# Reading a minibinder's interface with a MarR family regulator

The surface this binder covers is mostly helical, with neighbouring loops, and mixes small nonpolar side chains with polar and charged ones. It belongs to a DNA-binding MarR family transcriptional regulator from Hyphomicrobiales. All structures and shifts in binding described here come from computation, not experiment.

Target sequence: MIEKAAESEAAKEDWPLLERPGFLARRLHQIHVSLFAERCAEFRITPLQYSLLSALSELGEADQTRLARAVAIDRTTTTGALKRLEVRGLLRRVTSDRDRRSQACRMTPAGAALLAAMEAAARSAHEATVEPLNPEEQATLIGLMKRAVAAHEDRLVSGMPST

Starting design, a 68-residue minibinder: MTENEKKIRKILEIVVSLHEQLEGAQFQLAQVARSPDADKEVMREIERIIDALENQMFDAYDLIVKLR

Folding the sequences together gives this model.
């Protein structure tokens, strides 16, 4: 009786906030930031800084344009973040013989040691973000997110959400 | 939940808020840098704000570690 009245309400016709992909993505990101902070606090590394060091480790040597693309952040923000990581002694600039105007980055031994020391904690933070899902659901979610992101790759360079 | 665990949960809310502000400042830097008349002094001011937000996040991290 009451359930029939609840079903006749326009809840089925609403576009509830909790079903919107943009809202869900923002909430999941907030949850990940919290878990990353909880598990990685001792390393004093932000998620962006971790992504930059990870990308540099994968590439070996890369300039700011290549790193900006790898972490999906604009070049100016990336250049500033790299300068602050260099001040901390975690990476250094190297001169390229190909283009003296463009300087590449390499991790220092301290940067490599930090990245290695935090790997288990950082992996744990990512695993915890999706842990309530079973392994098949996790793989499906990651696969679907990758597909959605790949379809919009040209938008990623400018898109740091402010909301 | 212990008293320290309650405090850590509140500090984590602050970290999430600081991270949102950090992302907003990064977006603002990107927007200013794309302008044909990009103002270098404004860009440097935004980078100082980014640096200050990062340091506040690290101060919050230090409190989390201390409370464990």
């Amino acid at each position: 009786m009451i359930e029939k009245a609840a079903e006749s309400e326009a809840a089925k016709e609403d576009w509830p906030l909790l079903e919107r992909p943009g809202f869900l993505a923002r909430r999941l990101h907030q949850i990940h930031v919290s878990l990353f902070a909880e598990r990685c606090a001792e390393f004093r590394i932000t998620p962006l800084q971790y992504s930059l060091l990870s990308a540099l480790s994968e590439l070996g040597e890369a300039d700011q344009t290549r790193l900006a693309r790898a972490v999906a952040i604009d070049r100016t923000t990336t250049t500033g973040a790299l300068k602050r990581l260099e001040v901390r002694g975690l990476l250094r600039r190297v001169t390229s013989d190909r283009d003296r105007r463009s300087q590449a980055c390499r991790m220092t031994p301290a940067g490599a040691a930090l990245l290695a020391a935090m790997e288990a904690a950082a992996r744990s933070a990512h695993e915890a973000t999706v842990e309530p899902l079973n392994p098949e659901e996790q793989a499906t979610l990651i696969g679907l997110m990758k597909r959605a992101v790949a379809a919009h790759e040209d938008r990623l360079v400018s898109g740091m959400p402010s909301t | 939940m212990t008293e320290n665990e309650k405090k850590i949960r509140k500090i984590l809310e602050i970290v999430v808020s600081l991270h949102e502000q950090l992302e907003g400042a990064q977006f603002q830097l990107a927007q200013v840098a794309r302008s044909p008349d990009a103002d270098k002094e404004v860009m440097r001011e935004i980078e100082r704000i980014i640096d200050a937000l990062e340091n506040q996040m690290f101060d919050a991290y230090d409190l989390i570690v201390k409370l464990r």

The binder's first helix runs past the target's His29, Gln30 and Ala37 and reaches Thr76 and Thr77. Its second helix covers the target's Ala41 to Thr46, along with Gln49 and Arg84. Each variant is compared with the working design, the best one so far.

## F58Y

The binder's Phe58, in the second helix, rests against the target's Arg44, Ile45 and Thr46, and its backbone hydrogen-bonds to Arg44. Could F58Y weaken the interaction?

Result: Unlikely; predicted binding stays similar, and the working design keeps Phe58.

Tyrosine still lies against Arg44 and hydrogen-bonds to the target's Gln49 and Arg88, but gives up the other contacts. The binder's Glu47 also pairs with the target's Arg84. Gains and losses probably cancel.

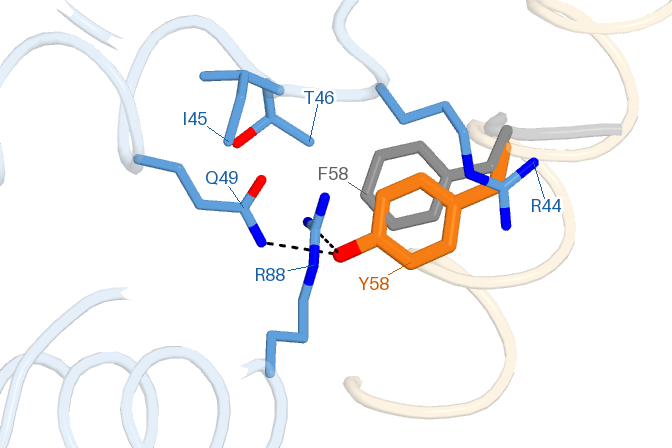
F58Y, with the old side chain in gray, the new one in orange, and the target's Arg44, Ile45, Thr46, Gln49 and Arg88 in blue. Only one of the repeated predictions is pictured each time, with dashes for its possible hydrogen bonds; the text goes by what most predictions agree on, which may be fewer bonds.

## A30G

The binder's Ala30, in the first helix, sits against the target's Asp74. Quick sanity check on A30G: gain, loss, or wash?

Result: A predicted gain, and Gly30 joins the working design.

Glycine only grazes the target's Asp74 and Thr77. Removing a methyl group might relieve crowding, but the contacts offer no clear explanation.

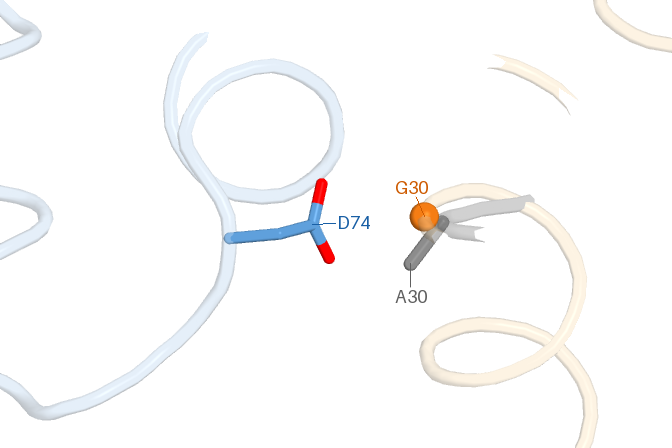
A30G beside the target's Asp74.

## E20D

The binder's Glu20, in the first helix, hydrogen-bonds to the target's Gln30. Is it true that E20D would leave binding unaffected?

Result: No, binding is predicted to rise, so Asp20 is carried forward.

Aspartate keeps the charge on a shorter side chain and hardly reaches Gln30 in this model. No new contact accounts for the improvement.

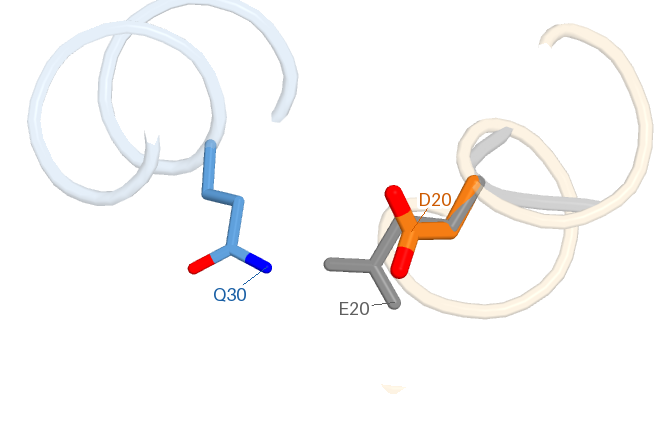
E20D beside the target's Gln30.

## E23L

The binder's Glu23, in the first helix, leans on the target's His29 and hydrogen-bonds to it. What verdict would you give E23L?

Result: Strongly unfavourable; modelled binding falls a long way, and Glu23 stays.

Leucine makes only faint contact with His29. It cannot accept a hydrogen bond, which suggests that this histidine needs a polar partner like glutamate's carboxylate.

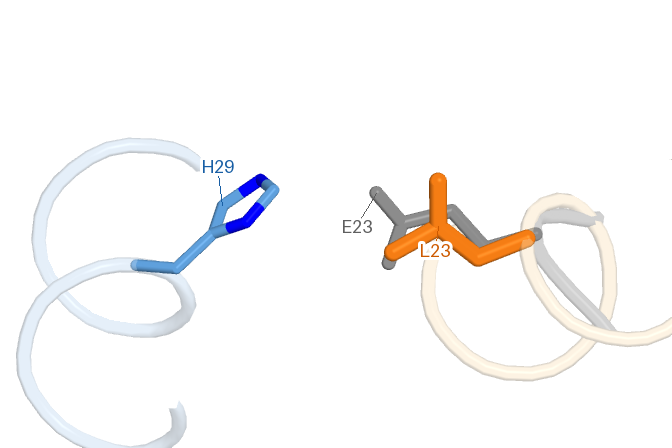
E23L beside the target's His29.

## R9A+E23K

In the binder's first helix, Arg9 has no lasting contact with the target, while Glu23 bonds to the target's His29. Would R9A+E23K hurt the binder's grip?

Result: Yes, it is expected to weaken binding severely, and neither change is kept.

No reliable bound arrangement emerges. Lysine reverses the charge facing His29 and, like leucine, cannot accept its hydrogen bond, but that effect cannot be separated from R9A.

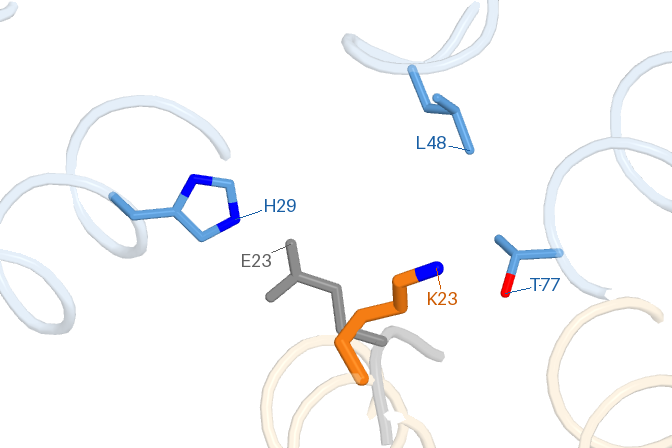
E23K with the target's His29, Leu48 and Thr77.

## E54Y

The binder's Glu54, in the second helix, hydrogen-bonds to the target's Gln49 and lies along Arg84, forming a salt bridge. Could E54Y weaken the interaction?

Result: Yes, the predicted loss is large, and Glu54 remains.

The binder's placement becomes uncertain. A bulky, neutral ring probably cannot replace a flexible acid paired with arginine.

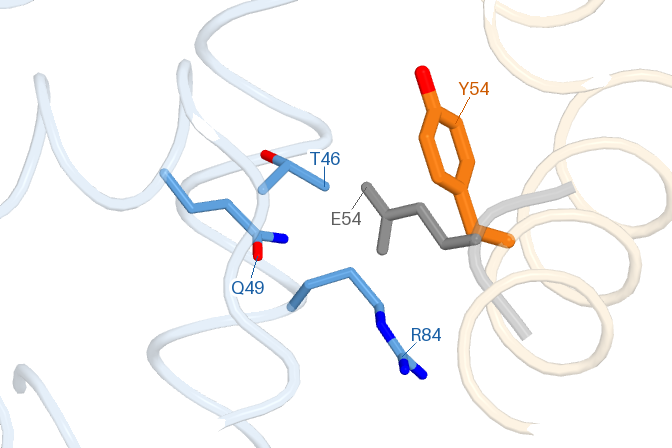
E54Y with the target's Thr46, Gln49 and Arg84.

## R9K+E54Q

The binder's Arg9 makes no steady target contact, and its Glu54 engages the target's Gln49 and Arg84. Gain, loss, or wash for R9K+E54Q?

Result: A predicted loss, leaving the working design as it is.

Lys9 likewise finds no partner, and Gln54 just brushes Gln49 and Arg84. Glutamine has glutamate's length without its charge, so a missing salt bridge would fit, though the two changes are not tested separately.

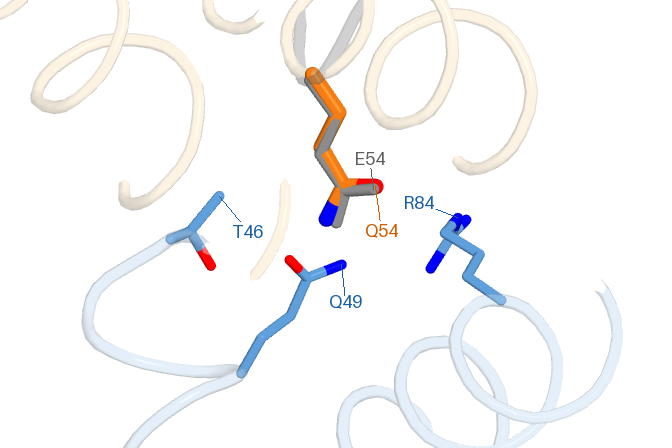
E54Q with the target's Thr46, Gln49 and Arg84.

## E54D+R68Q

The binder's Glu54 bonds to the target's Gln49 and Arg84. The binder's last residue, Arg68, now only skims the target's Glu38, Ala41 and Glu42. Would E54D+R68Q leave binding unaffected?

Result: No, computed binding drops sharply, and both changes are discarded.

The model settles on no trustworthy complex. Aspartate keeps the charge but may fall short of its partners, while Gln68 removes a positive charge near the target's acids. Either could contribute.

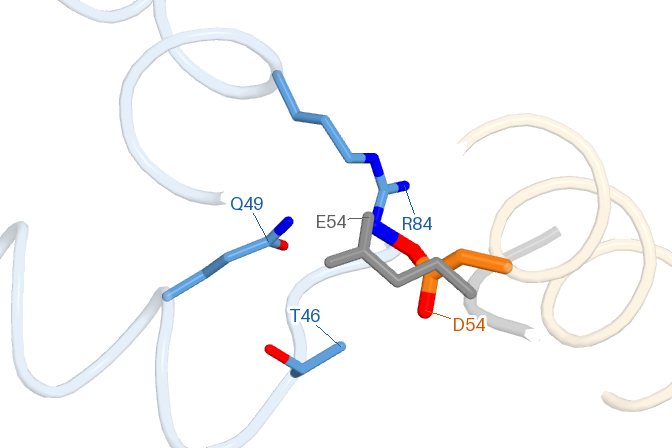
E54D with the target's Thr46, Gln49 and Arg84.

## F58A

The ring of the binder's Phe58 covers the target's Arg44, Ile45 and Thr46. What is the verdict on F58A?

Result: Very unfavourable; predicted binding goes far down, so Phe58 is retained.

Alanine scarcely meets Arg44, and the binder's Glu54 loses its hydrogen bond to the target's Gln49. Since tyrosine is tolerated, the site seems to need the broad surface of a ring.

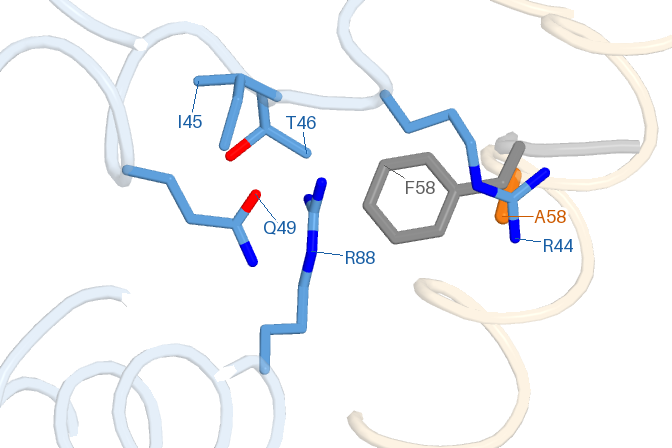
F58A with the target's Arg44, Ile45, Thr46, Gln49 and Arg88.

## D20T

The binder's Asp20 lightly touches the target's Gln30. Would D20T hurt the binder's grip?

Result: No, modelled binding holds about steady, and the working design keeps Asp20.

Threonine touches Gln30 just as lightly. Negative charge appears dispensable here, with both short polar residues doing similarly well.

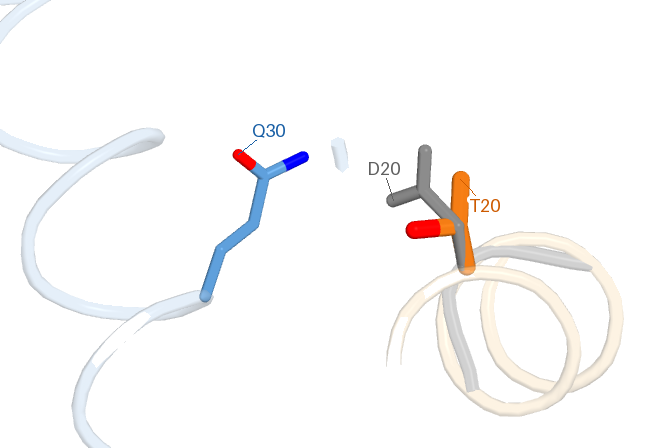
D20T beside the target's Gln30.

## R9V+A33K

In the binder's first helix, Arg9 has no regular target partner and Ala33 rests on the target's Thr76. Could R9V+A33K weaken the interaction?

Result: Unlikely; binding is predicted to stay similar, and the pair is not adopted.

Val9 makes no lasting contact, and Lys33 only grazes Thr76. The binder's Glu54 also stops lying against the target's Arg84. These packing contacts may matter little, or the changes may offset each other.

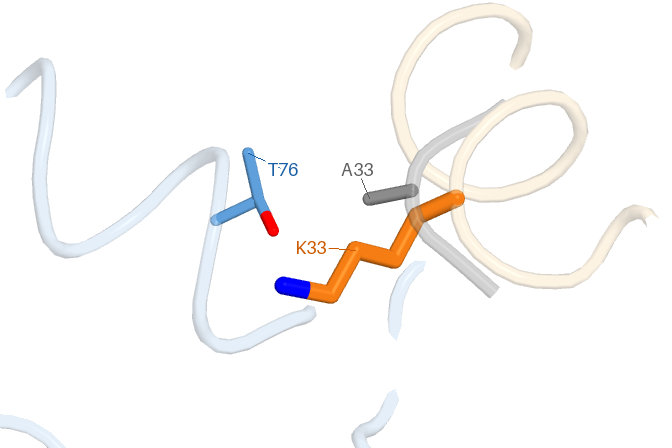
A33K beside the target's Thr76.

## D62N

The binder's Asp62, in the second helix, forms a salt bridge with the target's Arg44. Quick check on D62N: gain, loss, or wash?

Result: A large predicted loss, so Asp62 stays.

The binder no longer has a well-defined position. Asparagine is nearly the same size and shape as aspartate, which points to the negative charge as what Arg44 needs.

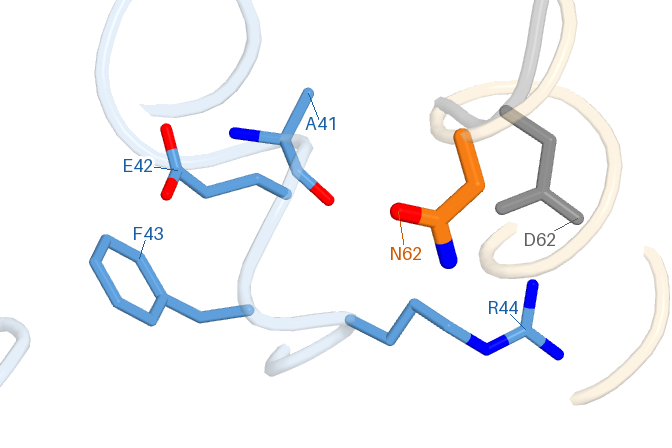
D62N, laid onto the earlier design's pose, with the target's Ala41, Glu42, Phe43 and Arg44.

## Q26D

The binder's Gln26, in the first helix, lies against the target's Thr77 and makes a backbone hydrogen bond to it. Is it true that Q26D would leave binding unaffected?

Result: No, binding is expected to drop steeply, and Gln26 is kept.

No dependable docking is found. Aspartate is shorter, charged and less comfortable in a helix, so it may fail to reproduce glutamine's fit against Thr77.

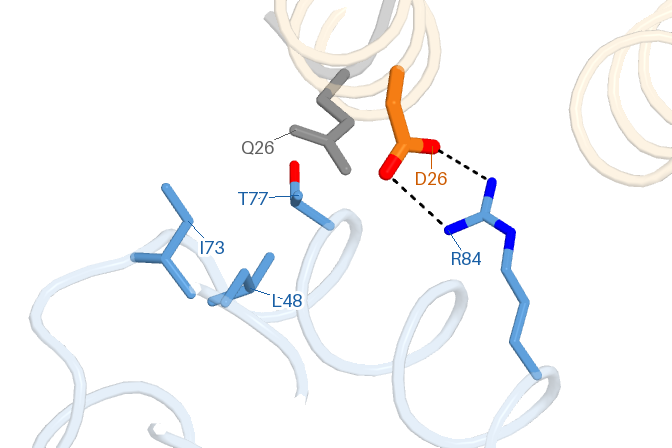
Q26D with the target's Leu48, Ile73, Thr77 and Arg84.

## H19N+D51E

The binder's His19, in the first helix, contacts the target's Val33 and Pro47. Its Asp51, in the second, rests against the target's Arg84. What verdict would you give H19N+D51E?

Result: Favourable; predicted binding goes up, and both changes enter the working design.

Asn19 contacts only Val33, and Glu51 stays against Arg84. The binder's Tyr61 gains a hydrogen bond to the backbone of the target's Ile45, while the Glu54 bond to Gln49 and the Phe58 backbone bond to Arg44 disappear. The binder may be seated a little differently, but neither change can be credited alone.

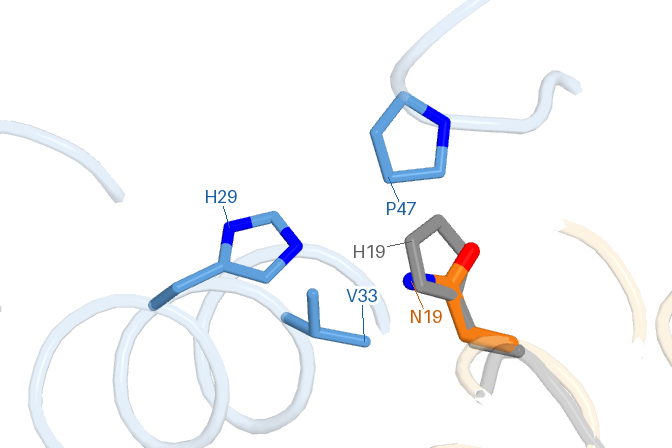
H19N with the target's His29, Val33 and Pro47.

## V16N+Q26L

In the binder's first helix, Val16 nestles against the target's Gln30 and Ser34, and Gln26 meets the target's Thr77. Would V16N+Q26L hurt the binder's grip?

Result: Yes, computed binding is much weaker, and the pair is dropped.

The complex cannot be modelled with confidence. One change makes a nonpolar contact polar and the other does the reverse, so either or both could be responsible.

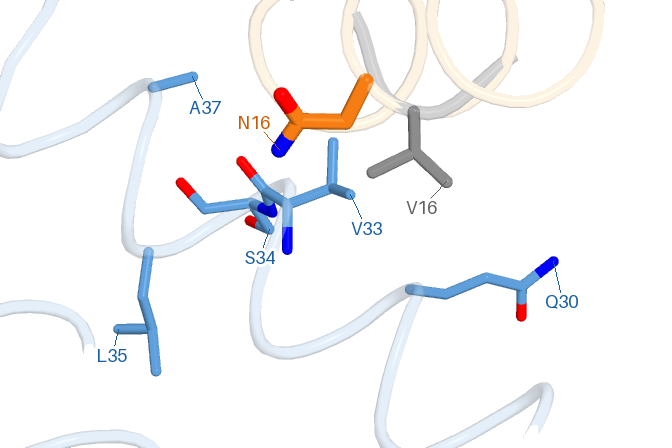
V16N, laid onto the earlier design's pose, with the target's Gln30, Val33, Ser34, Leu35 and Ala37.

## F58E

The binder's Phe58 still lies across the target's Arg44, Ile45 and Thr46. Could F58E weaken the interaction?

Result: Yes, the prediction is weaker binding, and Phe58 remains.

Glutamate rests on Arg44 and forms salt bridges with it and the target's Arg88. The binder's Tyr61 and Asp62 add packing against Ile45 and Arg44, respectively. These gains apparently cannot make up for losing the ring's coverage.

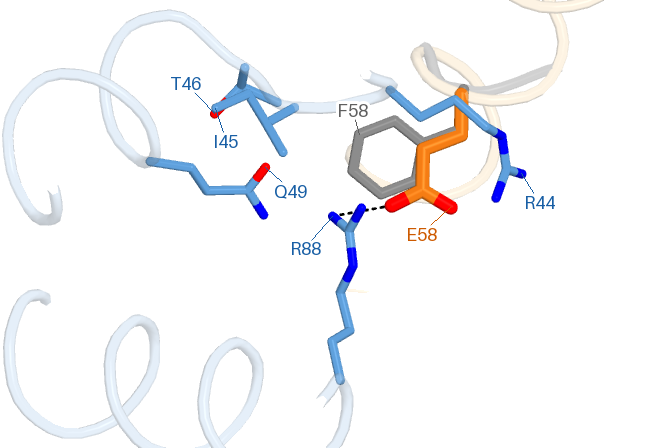
F58E with the target's Arg44, Ile45, Thr46, Gln49 and Arg88.

## What this target wants from a binder

The best design carries H19N+E20D+A30G+D51E. It is predicted to bind far better than the starting design, with a confidently modelled interface.

Final sequence: MTENEKKIRKILEIVVSLNDQLEGAQFQLGQVARSPDADKEVMREIERIIEALENQMFDAYDLIVKLR

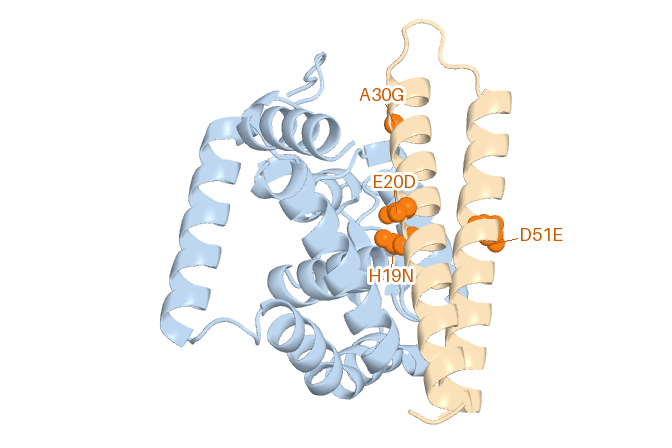
The final complex, with the target in pale blue, the binder in pale orange, and side chains that differ from the start as orange spheres.

The predictions favour acids at three binder positions: Glu23 facing the target's His29, Glu54 facing Arg84, and Asp62 facing Arg44. They also favour an aromatic ring at binder position 58, against the target's Arg44, and glutamine at 26, against Thr77. The binder's Leu12, Val15, Leu29, Met57, Tyr61, Ile64 and Val65 supply further packing, though none is varied here.

Elsewhere on the binder, the models prefer glycine at 30, a short polar residue at 20, and Asn19 together with Glu51. Asp20 hydrogen-bonds to the target's Gln30 in the final model, though threonine does about as well when tried.

The predictions argue against removing the charge from the three key acids, replacing Gln26, or giving up the ring at 58, even in exchange for new salt bridges.